Scientist: Which surface of the target, a bacterial KTSC domain-containing protein, does this 90-residue minibinder cover?

The target sequence is: MRFEDVYFSKEDRYSIGLETDSGRYYISIPVSNGLVDYEEYYAIDTEQYKLFLGNKSAAIPFVEACRRHEHDDLLIQKPGTNRGTPV

The starting binder is: RSARERRMAELLPEIARLAREELLPHPKFHFKEAAPEVFRKMLERPGELTRRDVEDLRMIANAISSSGISEMADMAEEFLDEAKEELDEQ

Colleague: It covers the target's loop from Asn33 to Val36, the following strand through Asp37, Tyr38 and Glu39, and a second loop from Gln77 to Asn82. The binder meets them mainly with its loop from Lys28 to Lys32 and its third helix. All structures and outcomes here are computed, so experiments might show otherwise. Each variant is built on, and compared with, the best design so far, the template.

Scientist: Is mutating the binder's Lys32 to Ile enhancing, neutral or detrimental for affinity?

Colleague: Strongly detrimental, by prediction. Lys32 forms a backbone hydrogen bond with the target's Leu35, lies against Val36 and makes a salt bridge to Asp37. With Ile, no reliable binding arrangement emerges. A short, branched, uncharged side chain probably cannot replace lysine's reach along this surface.

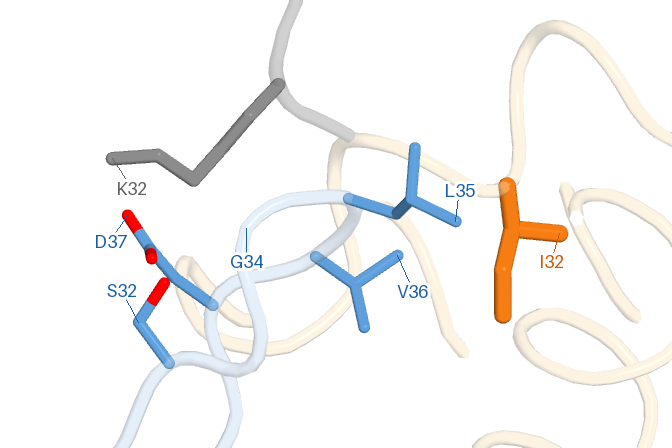
Lys32 to Ile, overlaid on the earlier pose, with the old side chain gray, the new one orange and target residues, including Leu35, Val36 and Asp37, blue. Here and below, any dashes link polar atoms that lie close in one sampled model; the discussion ignores those that don't recur across predictions.

Scientist: What happens to binding if we go with His30 to Ile?

Colleague: Predicted binding gets much weaker. In the same binder loop, His30 rests against the target's Asp37, and their backbones hydrogen-bond. The variant cannot be placed with confidence. Ile branches right beside the backbone and might disturb that pairing.

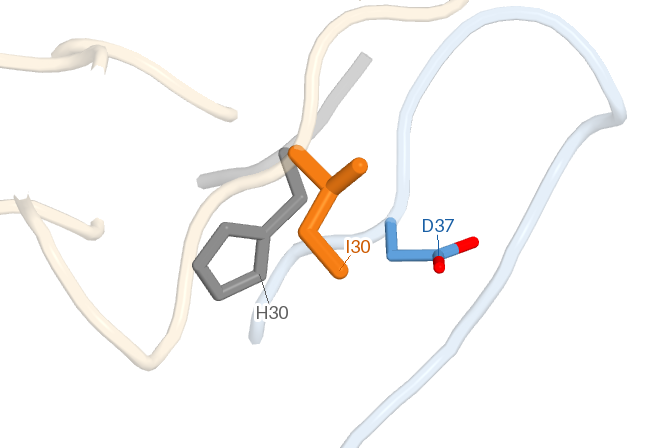
His30 to Ile beside the target's Asp37.

Scientist: Does the Ala35 to Met variant retain less affinity than the template?

Colleague: No, it is predicted to hold more, and becomes the template. Ala35, in the binder's second helix, touches the target's Leu35, whereas Met makes no lasting contact. Elsewhere, the binder's Ala63 gains contact with the target's Val36, and Ser66 with Tyr38. The binder's Asn62 moves its hydrogen bond from Thr81 to Gly80, while Ser66 loses its bonds to Lys78 and Gly80. The third helix may settle differently, but no direct contact of Met explains the gain.

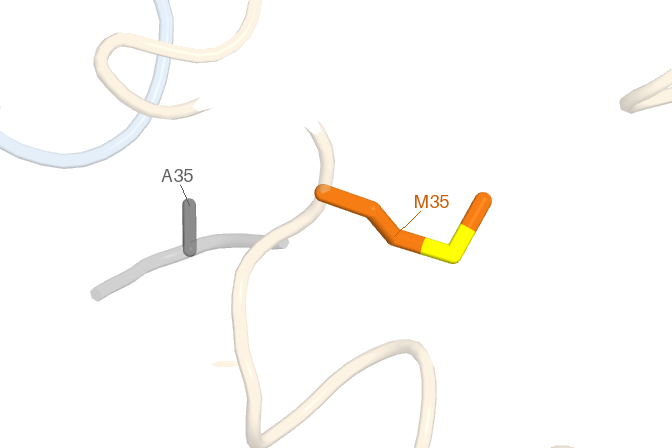
Ala35 to Met, with the old binder overlaid on the new pose and no target residue near enough to draw.

Scientist: How would you characterise the impact of Met59 to Glu on the bound state?

Colleague: The modelled bound state is greatly destabilised. Met59, in the third helix, lies against the target's Asn33, Leu35 and Asn82, and its backbone hydrogen-bonds to Asn33. Glu keeps only the Asn82 contact. A flexible nonpolar chain seems to bridge the two target loops better than a carboxylate, which is costly to take out of water.

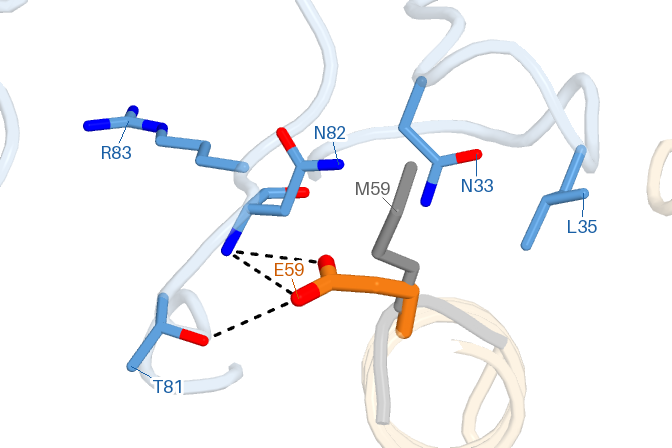
Met59 to Glu with the target's Asn33, Leu35 and Asn82.

Scientist: How would you classify the effect of Asn62 to Leu on affinity?

Colleague: As strongly detrimental in the prediction. Asn62, also in the third helix, hydrogen-bonds to the backbone of the target's Gly80. Leu still touches Gly80 and adds Asn82 and Arg83, but cannot make that bond. Extra contact with this polar loop apparently does not repay the loss.

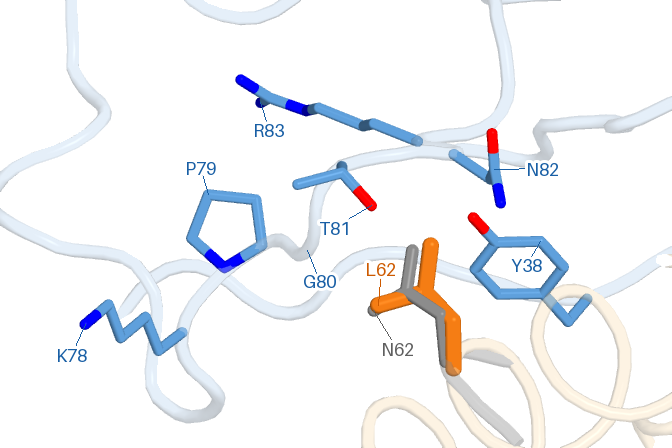
Asn62 to Leu with the target's Gly80, Asn82 and Arg83.

Scientist: What does Ala63 to Lys do to binding?

Colleague: It is expected to weaken sharply. Ala63 nestles against the target's Val36 and Tyr38, and with Lys there is no dependable pose. A long, charged side chain probably has no room in this hydrophobic spot.

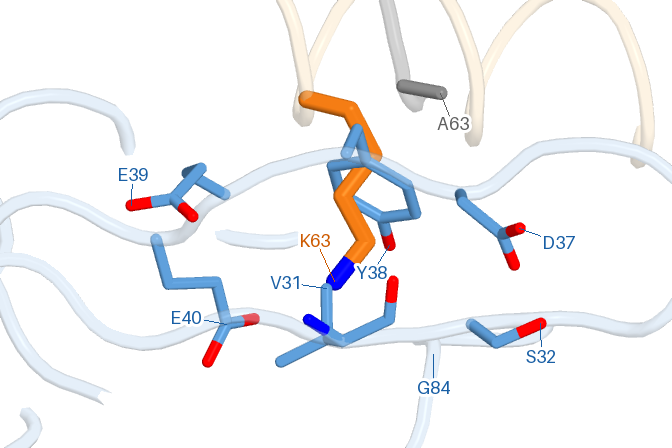
Ala63 to Lys, overlaid on the earlier pose, near the target's Ser32, Asp37 and Tyr38.

Scientist: Does Lys32 to Gly leave less affinity than the template has?

Colleague: Yes, far less is predicted. In this template, Lys32 lies along the target's Gly34, Leu35 and Asp37. Gly keeps the backbone hydrogen bond to Leu35 but loses the packing, and may loosen the binder's loop. The backbone bond alone seems insufficient.

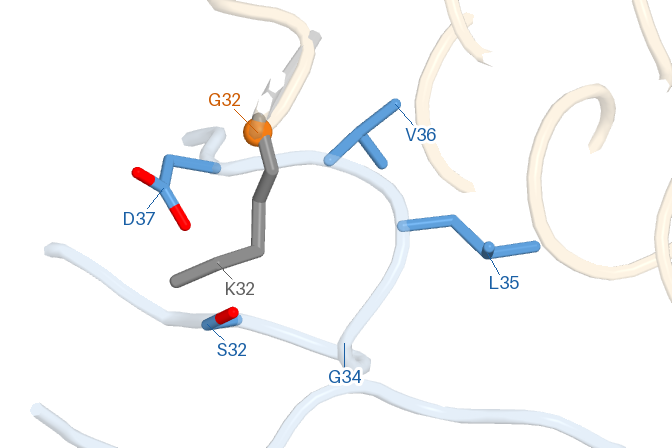
Lys32 to Gly with the target's Gly34, Leu35 and Asp37.

Scientist: How do Met35 to Gly and Ser65 to Arg together affect the bound state?

Colleague: It is predicted to be stabilised, and both mutations enter the template. The binder's Gly35 grazes the target's Leu35, where Met had no steady partner. In the third helix, Ser65 only brushes the target's Gln77, while the longer Arg brushes Lys78 too. Such faint contacts explain little, and neither mutation can be credited alone.

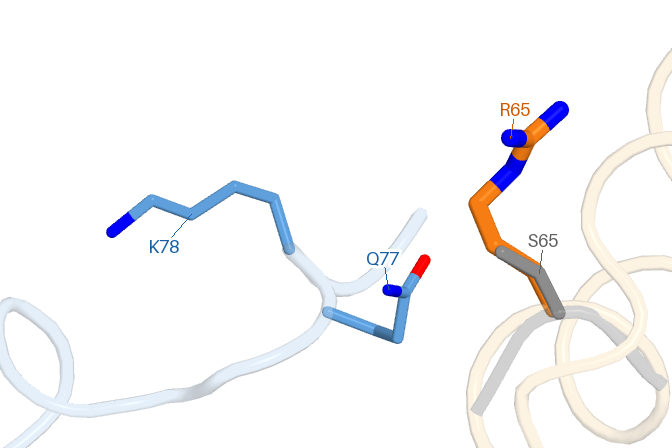
Ser65 to Arg beside the target's Gln77 and Lys78.

Scientist: Is Ser70 to Val enhancing, neutral or detrimental?

Colleague: Enhancing for computed affinity, so this variant is the new template. Ser70, in the fourth helix, hydrogen-bonds to the target's Gln77, whereas nonpolar Val only skims it. The contacts do not explain the improvement.

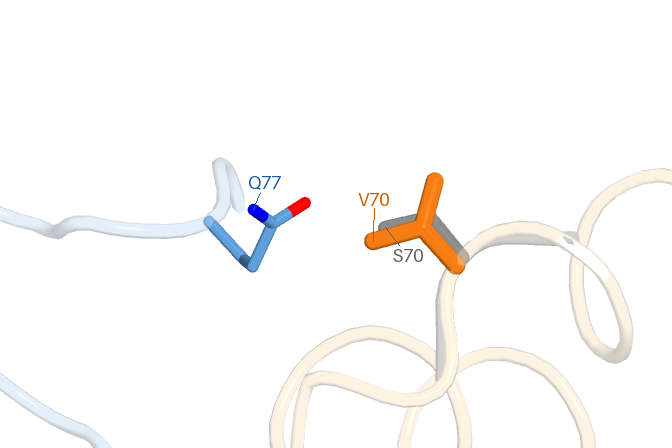
Ser70 to Val beside the target's Gln77.

Scientist: What happens if we go with Lys32 to Phe?

Colleague: Predicted binding gets weaker. Phe preserves the backbone bond to the target's Leu35 and the packing against Gly34 and Leu35. It gives up what Lys adds in this template: a hydrogen bond to the target's Ser32, contact with Val36 and the salt bridge to Asp37. The ring seems to replace some of lysine's hydrocarbon stem but not its charged tip.

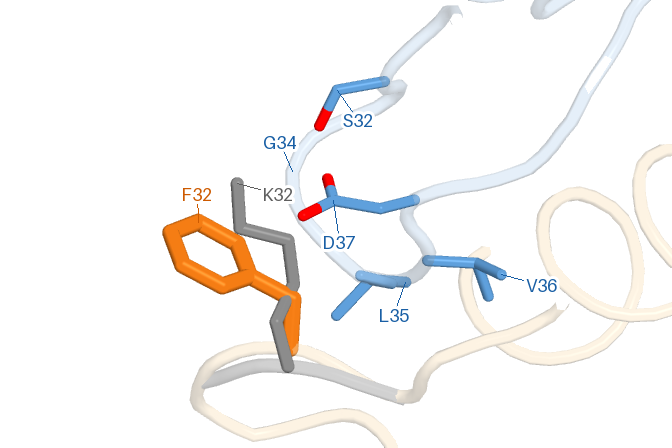
Lys32 to Phe with the target's Ser32, Gly34, Leu35 and Asp37.

Scientist: Does the Ala63 to Trp variant retain less affinity than the template?

Colleague: Yes, far less, as modelled. Alanine's fit against the target's Val36 and Tyr38 gives way to no trustworthy arrangement. Since hydrophobic Trp fares as poorly as charged Lys, size is the likely shared problem.

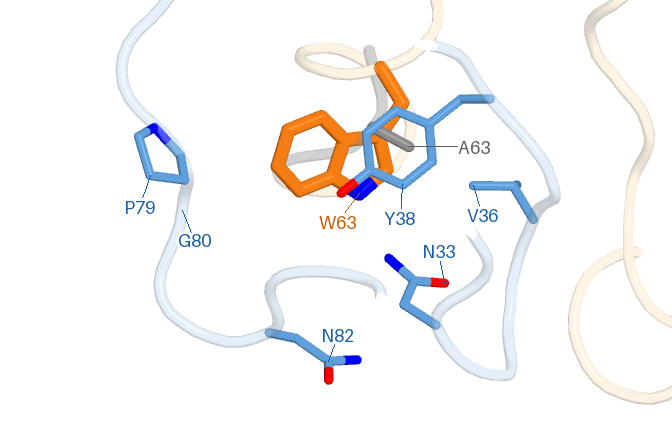
Ala63 to Trp with the target's Val36, Tyr38 and Pro79.

Scientist: How would you describe the bound state after Ile60 to Phe?

Colleague: Destabilised, according to the prediction. From the third helix, either side chain meets the target's Leu35 and Val36. With Phe, however, the binder's Phe31 loses contact with Val36, although Asn62 gains a hydrogen bond to the target's Thr81 backbone. The larger ring may crowd its neighbour away from the hydrophobic patch.

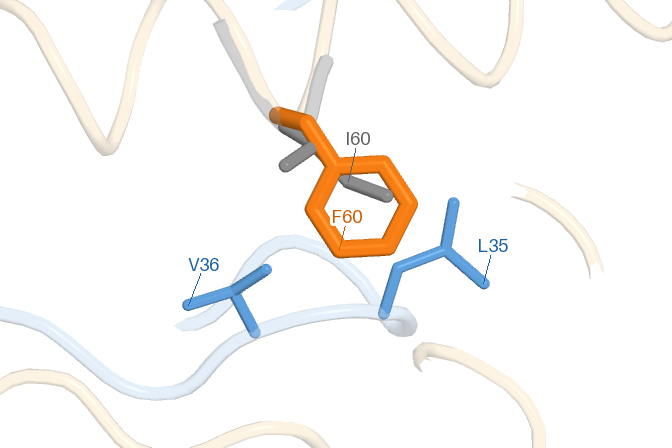
Ile60 to Phe with the target's Leu35 and Val36.

Scientist: How would you classify Gly68 to Ile?

Colleague: As strongly detrimental to predicted affinity. Gly68, in the loop after the third helix, makes only glancing contact with the target's Met1 and Phe3. The variant has no convincing placement. Ile may not fit there, or the loop may need a backbone shape that glycine adopts more easily.

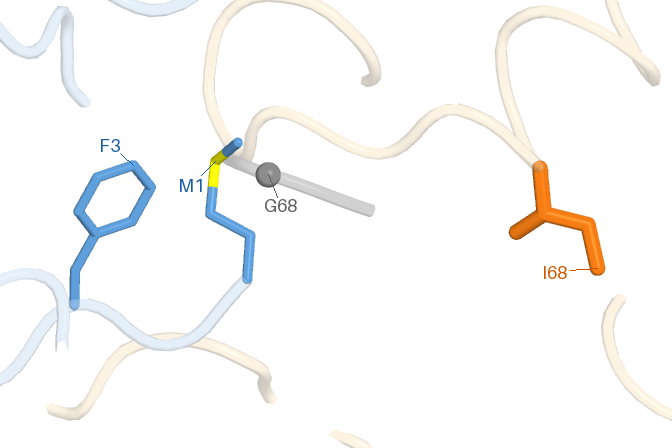
Gly68 to Ile, overlaid on the earlier pose, near the target's Met1 and Phe3.

Scientist: What happens to binding with His30 to Arg plus Glu82 to Leu?

Colleague: Nothing really; it is predicted to be roughly unchanged, and the template stays. Arg30 keeps the backbone pairing with the target's Asp37, suggesting that histidine itself is not essential. The binder's position 82, in the fourth helix, has no persistent target contact either way.

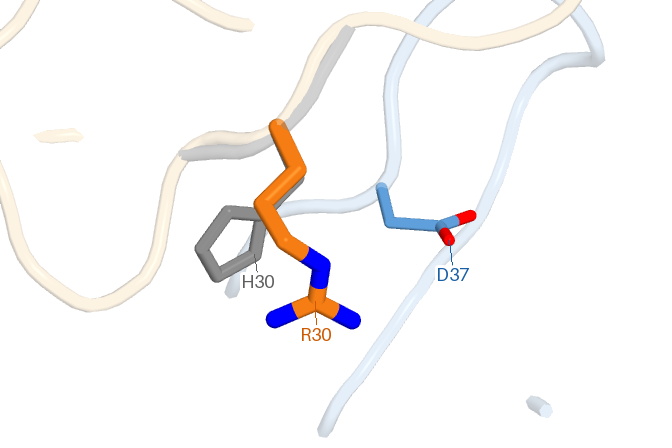
His30 to Arg beside the target's Asp37.

Scientist: Does a variant with Lys32 to Tyr and Asp56 to Ser retain less affinity?

Colleague: Yes, it is expected to retain less. Like Phe, Tyr keeps the backbone bond and its contacts with the target's Gly34 and Leu35, but loses Ser32, Val36 and Asp37. In the third helix, Asp56 rests on the target's Leu35, which the shorter Ser hardly reaches. Either mutation could contribute.

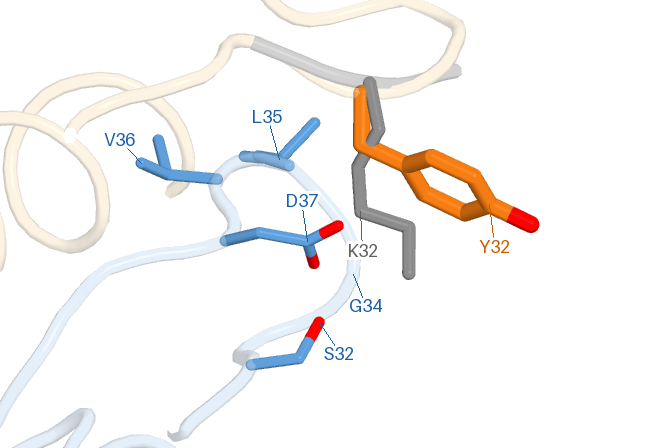
Lys32 to Tyr with the target's Ser32, Gly34, Leu35 and Asp37.

Scientist: What is the impact of Met59 to Ile with Ser66 to Asn on the bound state?

Colleague: The computed complex is greatly destabilised. Ile59 still touches the target's Asn33, Leu35 and Asn82, but the backbone hydrogen bond to Asn33 is gone. Further along the helix, Asn66 stays against the target's Tyr38 but lacks serine's bond to the Glu39 backbone. The binder's Arg65 also leaves Gln77. The lost hydrogen bonds plausibly matter, though the mutations' effects cannot be separated.

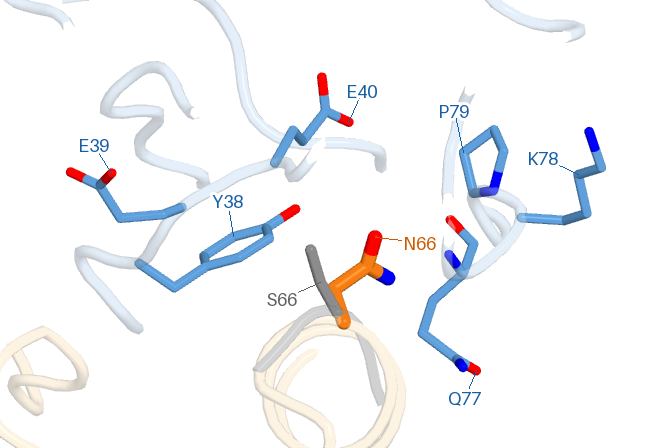
Ser66 to Asn with the target's Tyr38, Glu39 and Gln77.

Scientist: Is His30 to Tyr with Met59 to Asn enhancing, neutral or detrimental?

Colleague: Strongly detrimental to modelled affinity. In the template, His30 pairs with the target's Asp37 and Met59 spans Asn33, Leu35 and Asn82; the variant finds no reliable pose. Short, polar Asn may replace Met poorly, but Tyr could also be responsible.

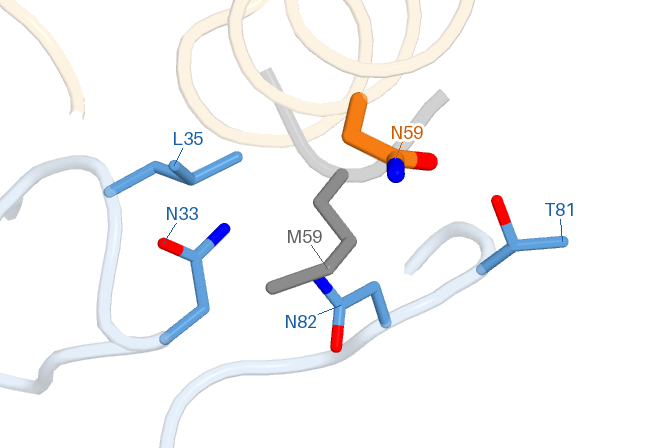
Met59 to Asn with the target's Asn33, Leu35 and Asn82.

Scientist: Which design ranks best overall?

Colleague: The one carrying Ala35 to Gly, Ser65 to Arg and Ser70 to Val. It is predicted to bind far better than the start, with a confidently modelled interface.

Its sequence is: RSARERRMAELLPEIARLAREELLPHPKFHFKEAGPEVFRKMLERPGELTRRDVEDLRMIANAIRSSGIVEMADMAEEFLDEAKEELDEQ

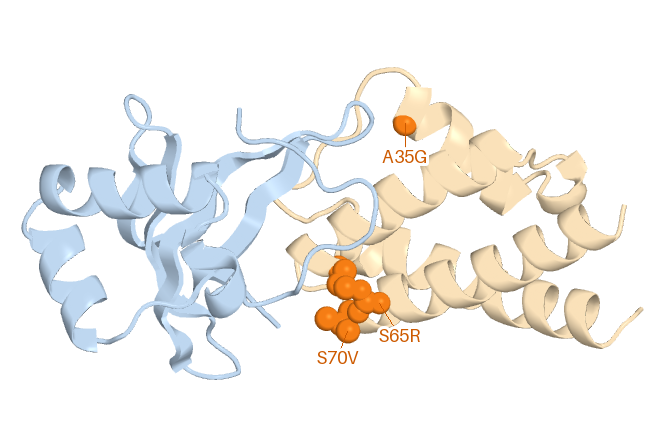
The final complex, with the target pale blue, the binder pale orange and the side chains that differ from the start as orange spheres.

Scientist: So what does this target want from a binder?

Colleague: The predictions favor a binder loop whose backbone pairs with the target's Asp37 and Leu35 through positions 30 and 32. Position 30 accepts His and apparently Arg, but not Ile. Position 32 favors Lys, which combines packing with a salt bridge to Asp37. The binder's Lys28, never varied here, adds salt bridges to the target's Asp5 and Glu39.

They also favor closely fitted, mostly nonpolar cover for the target's Leu35 and Val36, supplied by the binder's Phe29, Phe31, Met59, Ile60 and a small Ala63. Beside that patch, the binder's polar Asn62 and Ser66 bond to the target's backbone at Gly80 and Glu39. Gly35, Arg65 and Val70 are worth keeping, though their contacts do not show why. The predictions argue against bulk at 60, 63 or 68, a negative charge at 59, a nonpolar replacement at 62, and giving up the long, charged side chain at 32.